The starting design was a 79-residue minibinder with three helices and a trailing loop, modelled against a VRR-NUC domain-containing protein. All structures and binding effects described here were computed, and none was measured in a laboratory.

Target sequence: MTLEQKIQNDIMVAMARHGCTVFRSNAGTVQTKFGTVIKLAPKGWPDITGFRHSDGKIILIEVKNETGKLRKDQIKFQKFIENKPVLYGVCRSVEDAIGLIESN

Starting binder sequence: DDEVEKLLDALSDSKRMRKEVLRLARRFMRYTRRAARKDLGPEMLEIILTSAKHFAVALLRRPEAGGKPSEMIRFPGDQ

Predicted complex (target, then binder):
Amino acid sequence: MTLEQKIQNDIMVAMARHGCTVFRSNAGTVQTKFGTVIKLAPKGWPDITGFRHSDGKIILIEVKNETGKLRKDQIKFQKFIENKPVLYGVCRSVEDAIGLIESN
Amino acid sequence: DDEVEKLLDALSDSKRMRKEVLRLARRFMRYTRRAARKDLGPEMLEIILTSAKHFAVALLRRPEAGGKPSEMIRFPGDQ
């Protein structure tokens, strides 16, 4: 398990304890029995998707370790989402994620 | 809505499970649409749909525990 994967798991546990429902985002595609392809998310979609119970706002969390940097597609997503009514953050710790959902 | 149903059809052979997960995904979409209110537009609807697809996958891939998906997910208003 990478450090980043551990941080992500810890964030997901903490969010469930702080009035949220969260789940792992799945990049990629699903192929139907007829050969068509369903795309699960656009490029740059964050690692964690969920919602806050108190008001129904969508939660989107990109997880990075201490030195991790956003890729180009993640930066484009960040700019796309910054004006939307969602709880978006780049989180490097459980404290970052708790701060996101409690300060906004 | 149509994409979530197609996704579930591709991921599960259980008609009962697909029906229950679809119901929960639709409830998720209704709740998050209400939260968006005045800011609901084409881009926000796409965010909601993408989130609902991930929610549906998470419900199907939960560990086999013998419980119903509705027992594992709490929506606001259940309190």

The binder's first helix laid Leu7, Ala10 and Leu11 against target Val30, Thr32 and Leu40. Its second helix set Phe28 and Tyr31 on target Phe51, and Thr32 on target Ile58. The third helix ran from target Phe80, Ile81 and Lys84, met by binder Glu43 and Ile47, to target Phe23, met by binder His54, Phe55 and Ala58. The trailing loop reached target Thr21, Phe51 and His53.

Each candidate carried two swaps and was compared with the current lead, initially the starting design. Swapped residues always belong to the binder.

## Candidate 1

Ala35 to Gly with Val57 to Ala was a clear loser for predicted binding, by a large margin. Ala35, in the second helix, had rested on target Gly56, while Val57, in the third, had only grazed target Asn26 and Leu40. The variant could not be placed reliably on the target. Both swaps removed nonpolar surface, and glycine may also have loosened the helix.

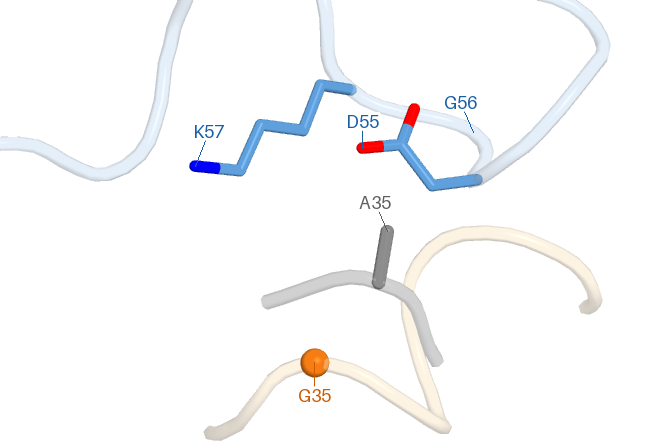
Ala35 to Gly, overlaid on the earlier pose near target Asp55, Gly56 and Lys57, with the old side chain gray, the new one orange and target residues blue. In every panel, a dashed line is a polar contact in that particular model; some don't hold up in repeat predictions, and the text doesn't count them.

## Candidate 2

For Glu3 to Ala with Ile47 to Arg, binding was expected to be far weaker than the current lead's. Glu3, in the first helix, had hardly reached target Ile38, but Ile47 had packed against target Phe80, Ile81 and Lys84. No dependable complex emerged. A positive charge in that largely oily patch, beside a lysine, was the likelier cause.

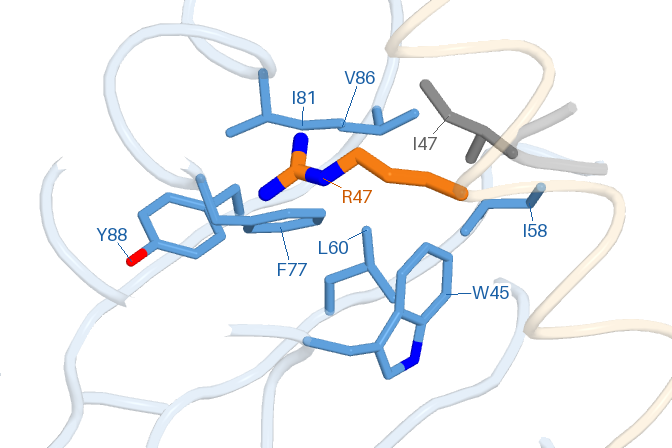
Ile47 to Arg, overlaid on the earlier pose near target Trp45, Ile58, Ile81 and Val86.

## Candidate 3

The variant with Phe28 to Leu and Lys53 to Arg was dropped, as it was predicted to bind far worse. Phe28 had lain against target Phe51. Lys53, in the third helix, had touched target Leu40 and hydrogen-bonded to the backbone of target Lys39. Both swaps looked conservative, yet the binding mode became uncertain, perhaps because leucine could not replace a ring-to-ring contact.

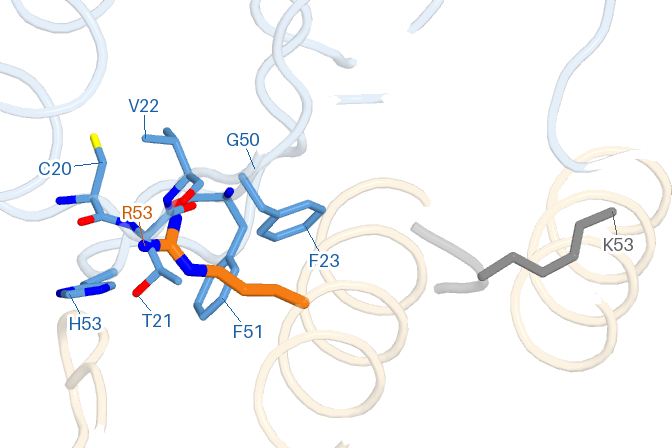
Lys53 to Arg, overlaid on the earlier pose, with target Thr21, Phe23 and Phe51 among the residues drawn.

## Candidate 4

Tyr31 to Gln with His54 to Gln lost heavily in predicted binding. Tyr31 had packed on target Phe51, Asp55 and Gly56 and hydrogen-bonded to the backbone of target His53 and Gly56. His54 had contacted target Phe23, Ser25, Asn26, Leu40 and Ala41, with a hydrogen bond to the Asn26 backbone. The variant found no convincing placement. Glutamine can form hydrogen bonds, but it probably could not supply the packing of these flat rings.

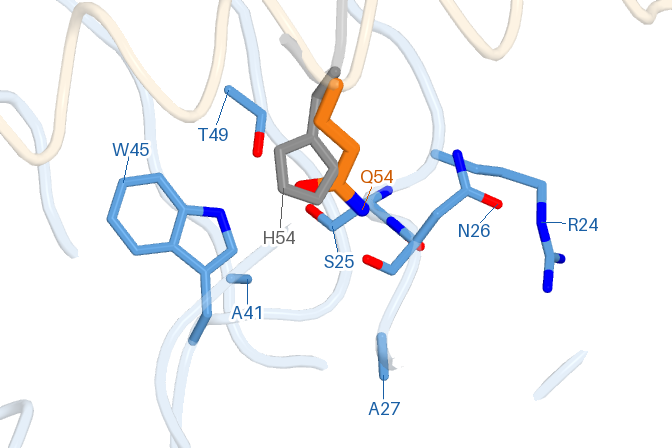
His54 to Gln, overlaid on the earlier pose near target Ser25, Asn26, Ala41 and Trp45.

## Candidate 5

With Ile47 to Glu and Lys53 to Arg, expected binding fell far below the current lead's. No trustworthy pose showed what became of their contacts around target Phe80 and Lys39. Both charges had now fared badly at position 47, suggesting a need for nonpolar packing, although the accompanying arginine had also appeared in an earlier setback.

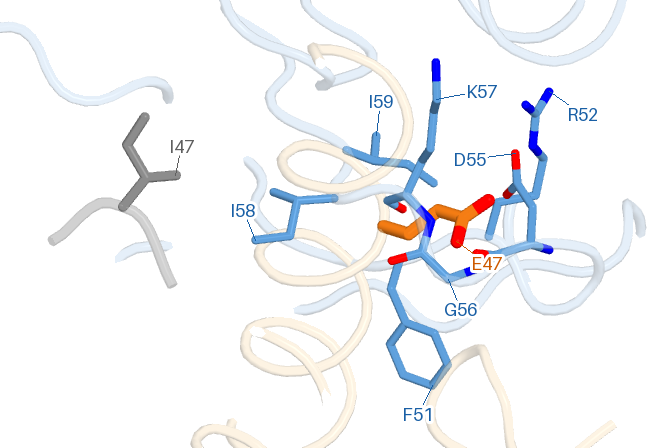
Ile47 to Glu, overlaid on the earlier pose, with target Phe51, Lys57 and Ile58 among the residues drawn.

## Candidate 6

The variant with Lys53 to Glu and Phe55 to Val was set aside, with far poorer predicted binding. The first swap reversed the charge of a side chain that had donated a hydrogen bond to the target Lys39 backbone. The second replaced a ring lying on target Phe23 with a short, branched group. Either could have explained why the model settled on no clear arrangement.

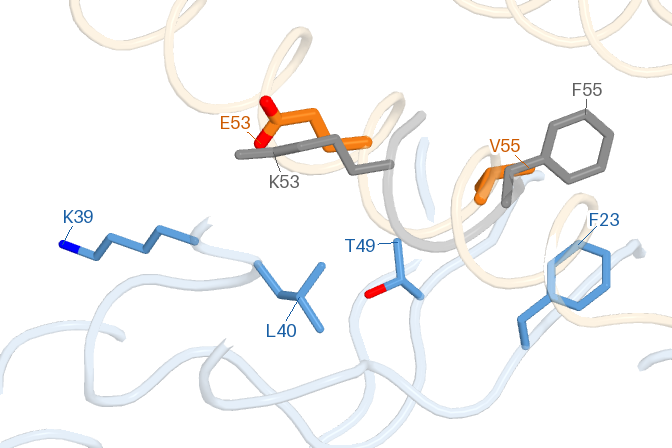
Phe55 to Val and Lys53 to Glu, with target Phe23, Lys39, Leu40 and Thr49.

## Candidate 7

Ala35 to Phe with Glu43 to Gln was predicted to be much the worse binder. Phe35 packed on target Asp55 and Lys57 instead of Gly56. Gln43 still touched target Phe80, but the salt bridge to target Lys84 became a hydrogen bond. Elsewhere, binder Leu7 left target Val30, and binder Lys53 lost its backbone partner. The bulky ring may have disturbed a close fit while the neutral amide gave up electrostatic attraction.

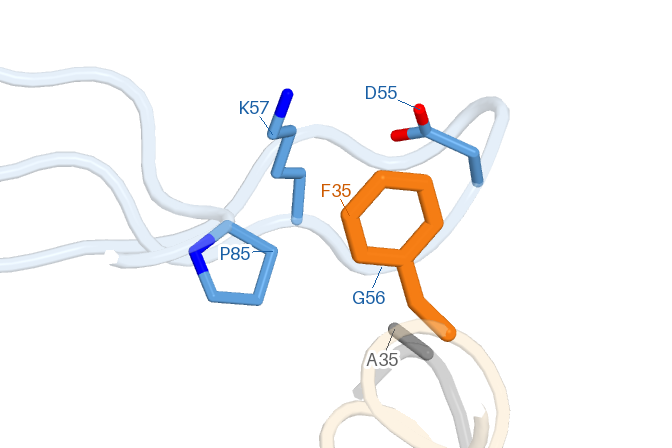
Ala35 to Phe, with target Asp55, Gly56, Lys57 and Pro85.

## Candidate 8

For Ala58 to Leu with Phe75 to Ile, the expectation was far weaker binding than the current lead's. Ala58 had sat against target Phe23, and Phe75, in the trailing loop, against target Phe51. The variant's position was unresolved. Leucine may have crowded the first site, or isoleucine may have covered the second less well than a ring.

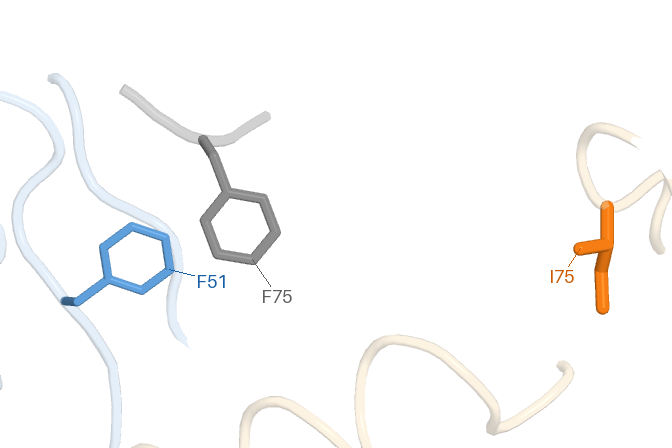
Phe75 to Ile, overlaid on the earlier pose beside target Phe51.

## Candidate 9

The variant with Ala35 to Ile and Ile48 to Phe was discarded, being modelled to bind far worse. Both swaps added bulk, over target Gly56 and Ile58 respectively, and no reliable complex resulted. Crowding was a plausible reason. Position 35 had now fared poorly with smaller and larger residues, consistent with a close fit for alanine, though each had come with another swap.

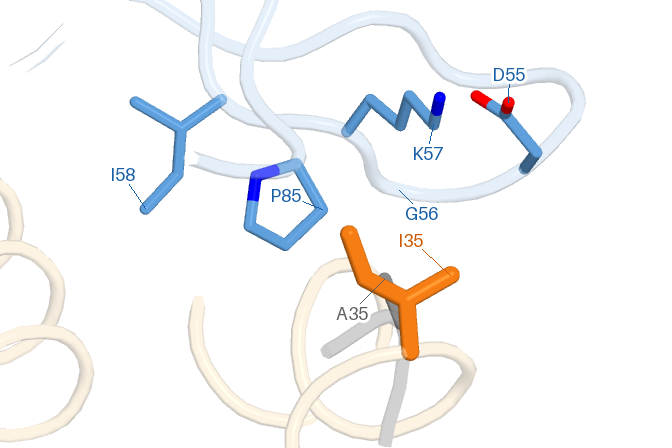
Ala35 to Ile, with target Asp55, Gly56, Lys57, Ile58 and Pro85.

## Candidate 10

Asp9 to Trp with Met44 to Arg came out a heavy loser for predicted binding. Asp9, in the first helix, had only brushed target Lys33, whereas Met44, in the third, had packed on target Pro85 and Val86. The variant could not be positioned with confidence. Arginine probably suited that nonpolar surface poorly, though the large tryptophan could also have interfered.

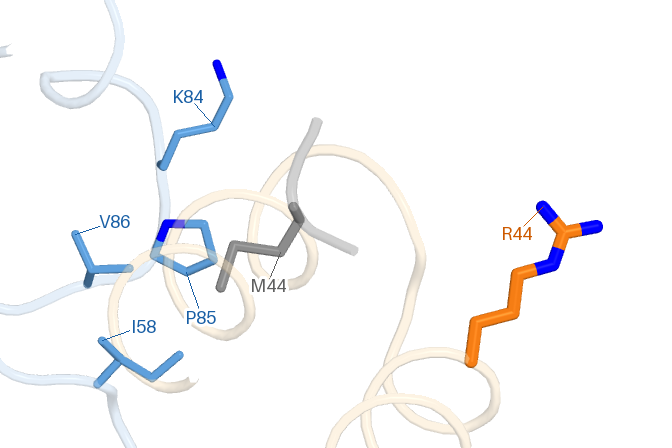
Met44 to Arg, overlaid on the earlier pose near target Ile58, Lys84, Pro85 and Val86.

## Candidate 11

For Phe28 to Met with Ala36 to Met, we would expect much weaker binding than the current lead's. Met28 packed on target Ile58 rather than Phe51, and Met36 turned a marginal approach to target Pro85 into packing. New contacts formed at target Leu40, Gly50 and Asp55, but binder Tyr31 left target Phe51, and binder Leu7 and Leu11 left target Val30. Losing both second-helix rings from target Phe51 may have outweighed the gains.

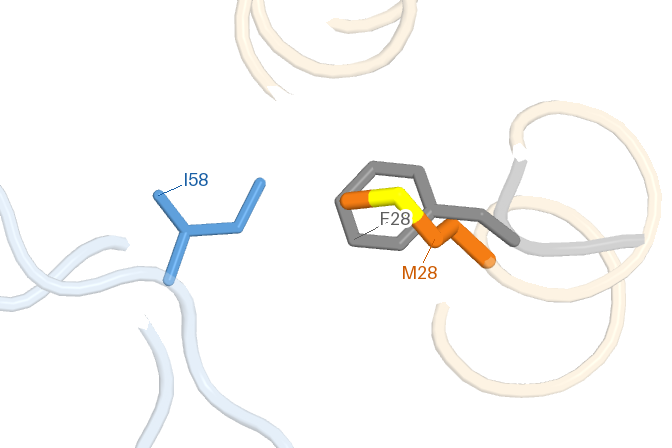
Phe28 to Met beside target Ile58, with the old binder overlaid on the new pose.

## Candidate 12

The variant with Phe28 to Lys and Glu43 to Leu was dropped for far worse predicted binding. It put a charge where a ring had met target Phe51 and removed the acid that had paired with target Lys84. No credible pose remained, and a mismatch at either site could have been responsible.

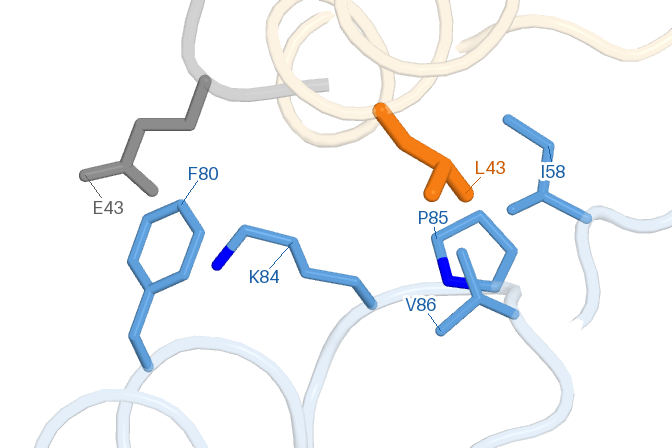
Glu43 to Leu, overlaid on the earlier pose near target Phe80, Lys84 and Pro85.

## Candidate 13

Asp9 to Asn with Met72 to Phe was a winner for predicted binding and became the current lead. Asn9 hydrogen-bonded through its backbone to target Lys33, which Asp9 had scarcely touched. Binder Ala10 gained a backbone-to-backbone hydrogen bond with that lysine, and binder Asp13 packed against it. Position 72, in the trailing loop, had no persistent target contact before or after.

Binder Leu7 lost target Val30, and binder Lys53 and His54 lost their hydrogen bonds to target Lys39 and Asn26. Better seating near target Lys33 may have more than compensated, but neither swap could be credited alone.

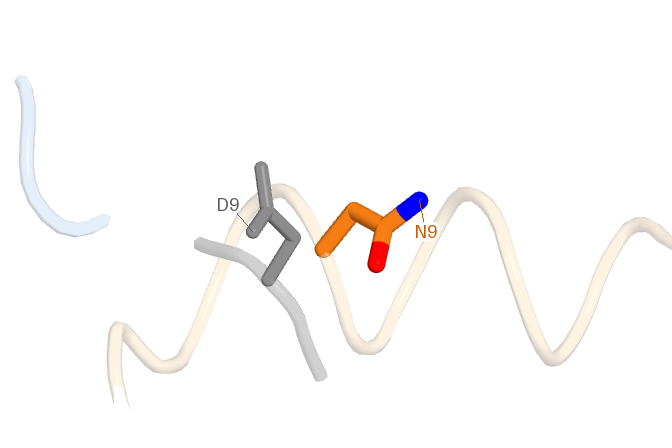
Asp9 to Asn, with no target residue close enough to be drawn.

## Candidate 14

With Ala10 to Thr and Ala36 to Met, binding was expected to be weaker than the current lead's. Thr10 kept alanine's packing on target Thr32 and its backbone bond to target Lys33. Met36 reached target Lys57 and Pro85, where alanine had made little contact, and target Lys84 traded binder Ile47 for binder Met44. These contacts did not explain the decline, although Met36 had now appeared in two weaker variants.

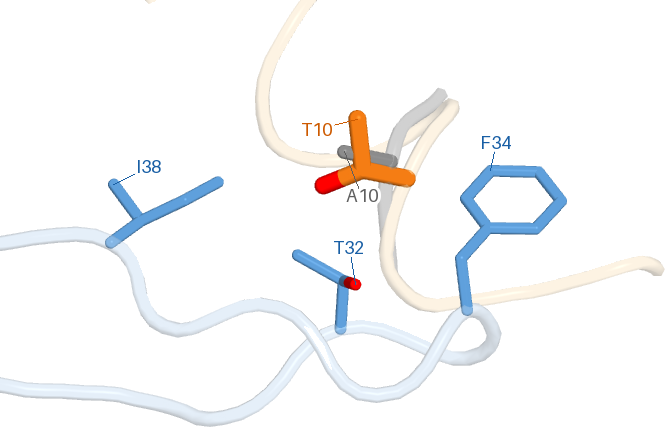
Ala10 to Thr, with target Thr32, Phe34 and Ile38.

## Candidate 15

The variant with Tyr31 to Gly and Ala58 to Arg was rejected, with far poorer modelled binding and no dependable placement. Glycine removed the whole side chain that had bridged target Phe51 and the His53 to Gly56 loop. Arginine, like leucine earlier, may have been too large for the space against target Phe23.

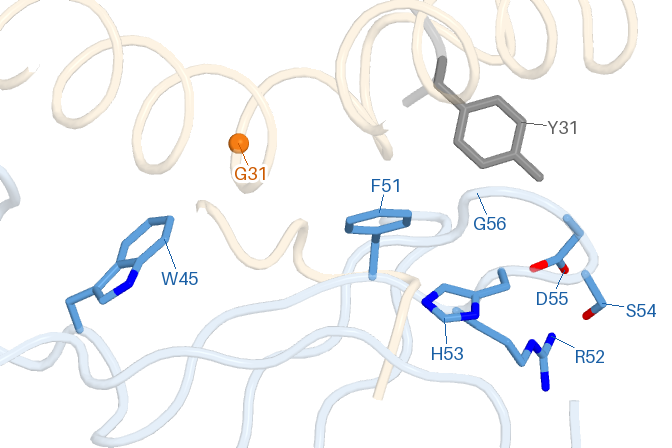
Tyr31 to Gly, overlaid on the earlier pose near target Phe51, His53, Asp55 and Gly56.

## Candidate 16

Ala10 to Ser with Ile48 to Val was neutral for predicted binding, and the current lead stayed. Ser10 preserved the contacts with target Thr32 and Lys33, and Val48 still packed on target Ile58, although binder His54 lost contact with target Trp45. Both positions appeared to tolerate these modest changes, in contrast to the variants carrying the bulkier Thr10 or Phe48.

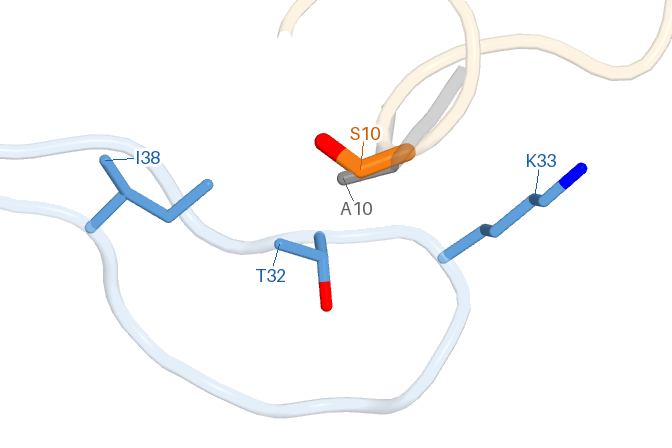
Ala10 to Ser, with target Thr32, Lys33 and Ile38.

## Candidate 17

For Met29 to Arg with Pro63 to Leu, binding was expected to be stronger than the current lead's, and both swaps were carried forward. Neither position held a lasting target contact before or after, so the contacts offered no explanation. The effect may have been internal to the binder: leucine favors a helix more than proline does, and arginine could suit an exposed face of the second helix.

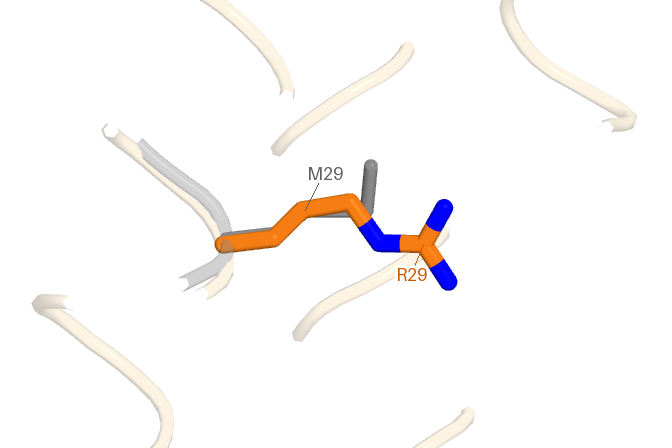
Met29 to Arg, with no target residue close enough to be drawn.

## Candidate 18

The variant with Leu7 to Lys and Tyr31 to Glu was dropped, as it was predicted to bind worse. Lys7 kept target Ile38 but exchanged packing on target Leu40 for a hydrogen bond to the target Lys39 backbone. Glu31 retained target Phe51 but lost Asp55, Gly56 and the bond to His53.

The binder also shifted. Its Phe28 gained target Thr21 and Gly50, its Thr32 moved from target Ile58 to Phe51, and its Ala35 and Glu43 left target Gly56 and Phe80. This suggested that tyrosine had helped hold the second helix in register.

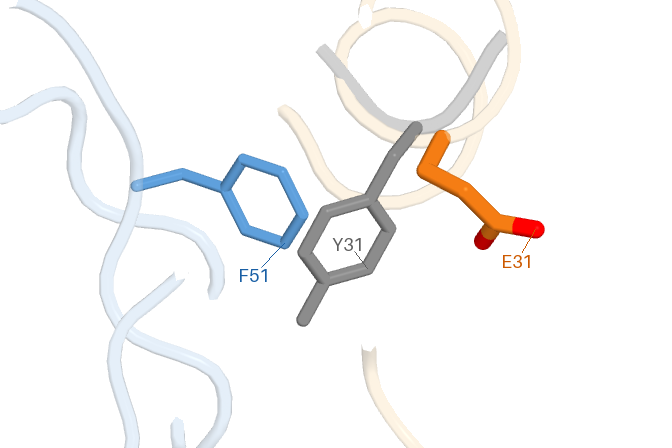
Tyr31 to Glu beside target Phe51, with the old binder overlaid on the new pose.

## The resulting design

Candidate 17 was the best overall, carrying Asp9 to Asn, Met29 to Arg, Pro63 to Leu and Met72 to Phe. Its predicted binding was far better than the starting design's, and its interface was modelled with confidence. In that complex, binder Asp13 formed a salt bridge with target Lys33, and binder Phe72 packed on target Phe23.

Final binder sequence: DDEVEKLLNALSDSKRMRKEVLRLARRFRRYTRRAARKDLGPEMLEIILTSAKHFAVALLRRLEAGGKPSEFIRFPGDQ

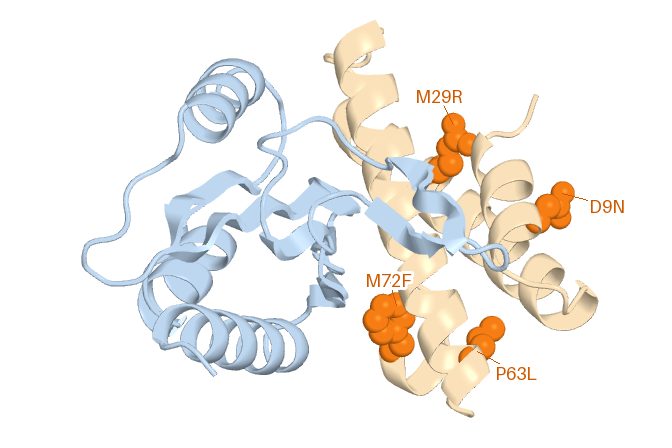
The whole final complex, with the target pale blue, the binder pale orange and side chains that differ from the start as orange spheres.

Because swaps came in pairs, preferences at single positions remained inferences. The predictions favored covering target Phe23 and Phe51 with rings, supplied by binder Phe28, Tyr31, His54, Phe55, Phe72 and Phe75, with Tyr31 and His54 also hydrogen-bonding to the target backbone. They favored nonpolar side chains at binder positions 44 and 47 against target Phe80, Ile81, Pro85 and Val86, isoleucine or valine at 48 against target Ile58, and an acid at 43 beside target Lys84. Alanine suited the close approaches at binder positions 35 and 58, as did alanine or serine at 10, whose backbone helped hold target Lys33.

The predictions argued against removing the rings, putting charges on the nonpolar patches or adding bulk where the fit was close. The gains came from swaps at the edge of the interface or away from it, with the central side chains left intact.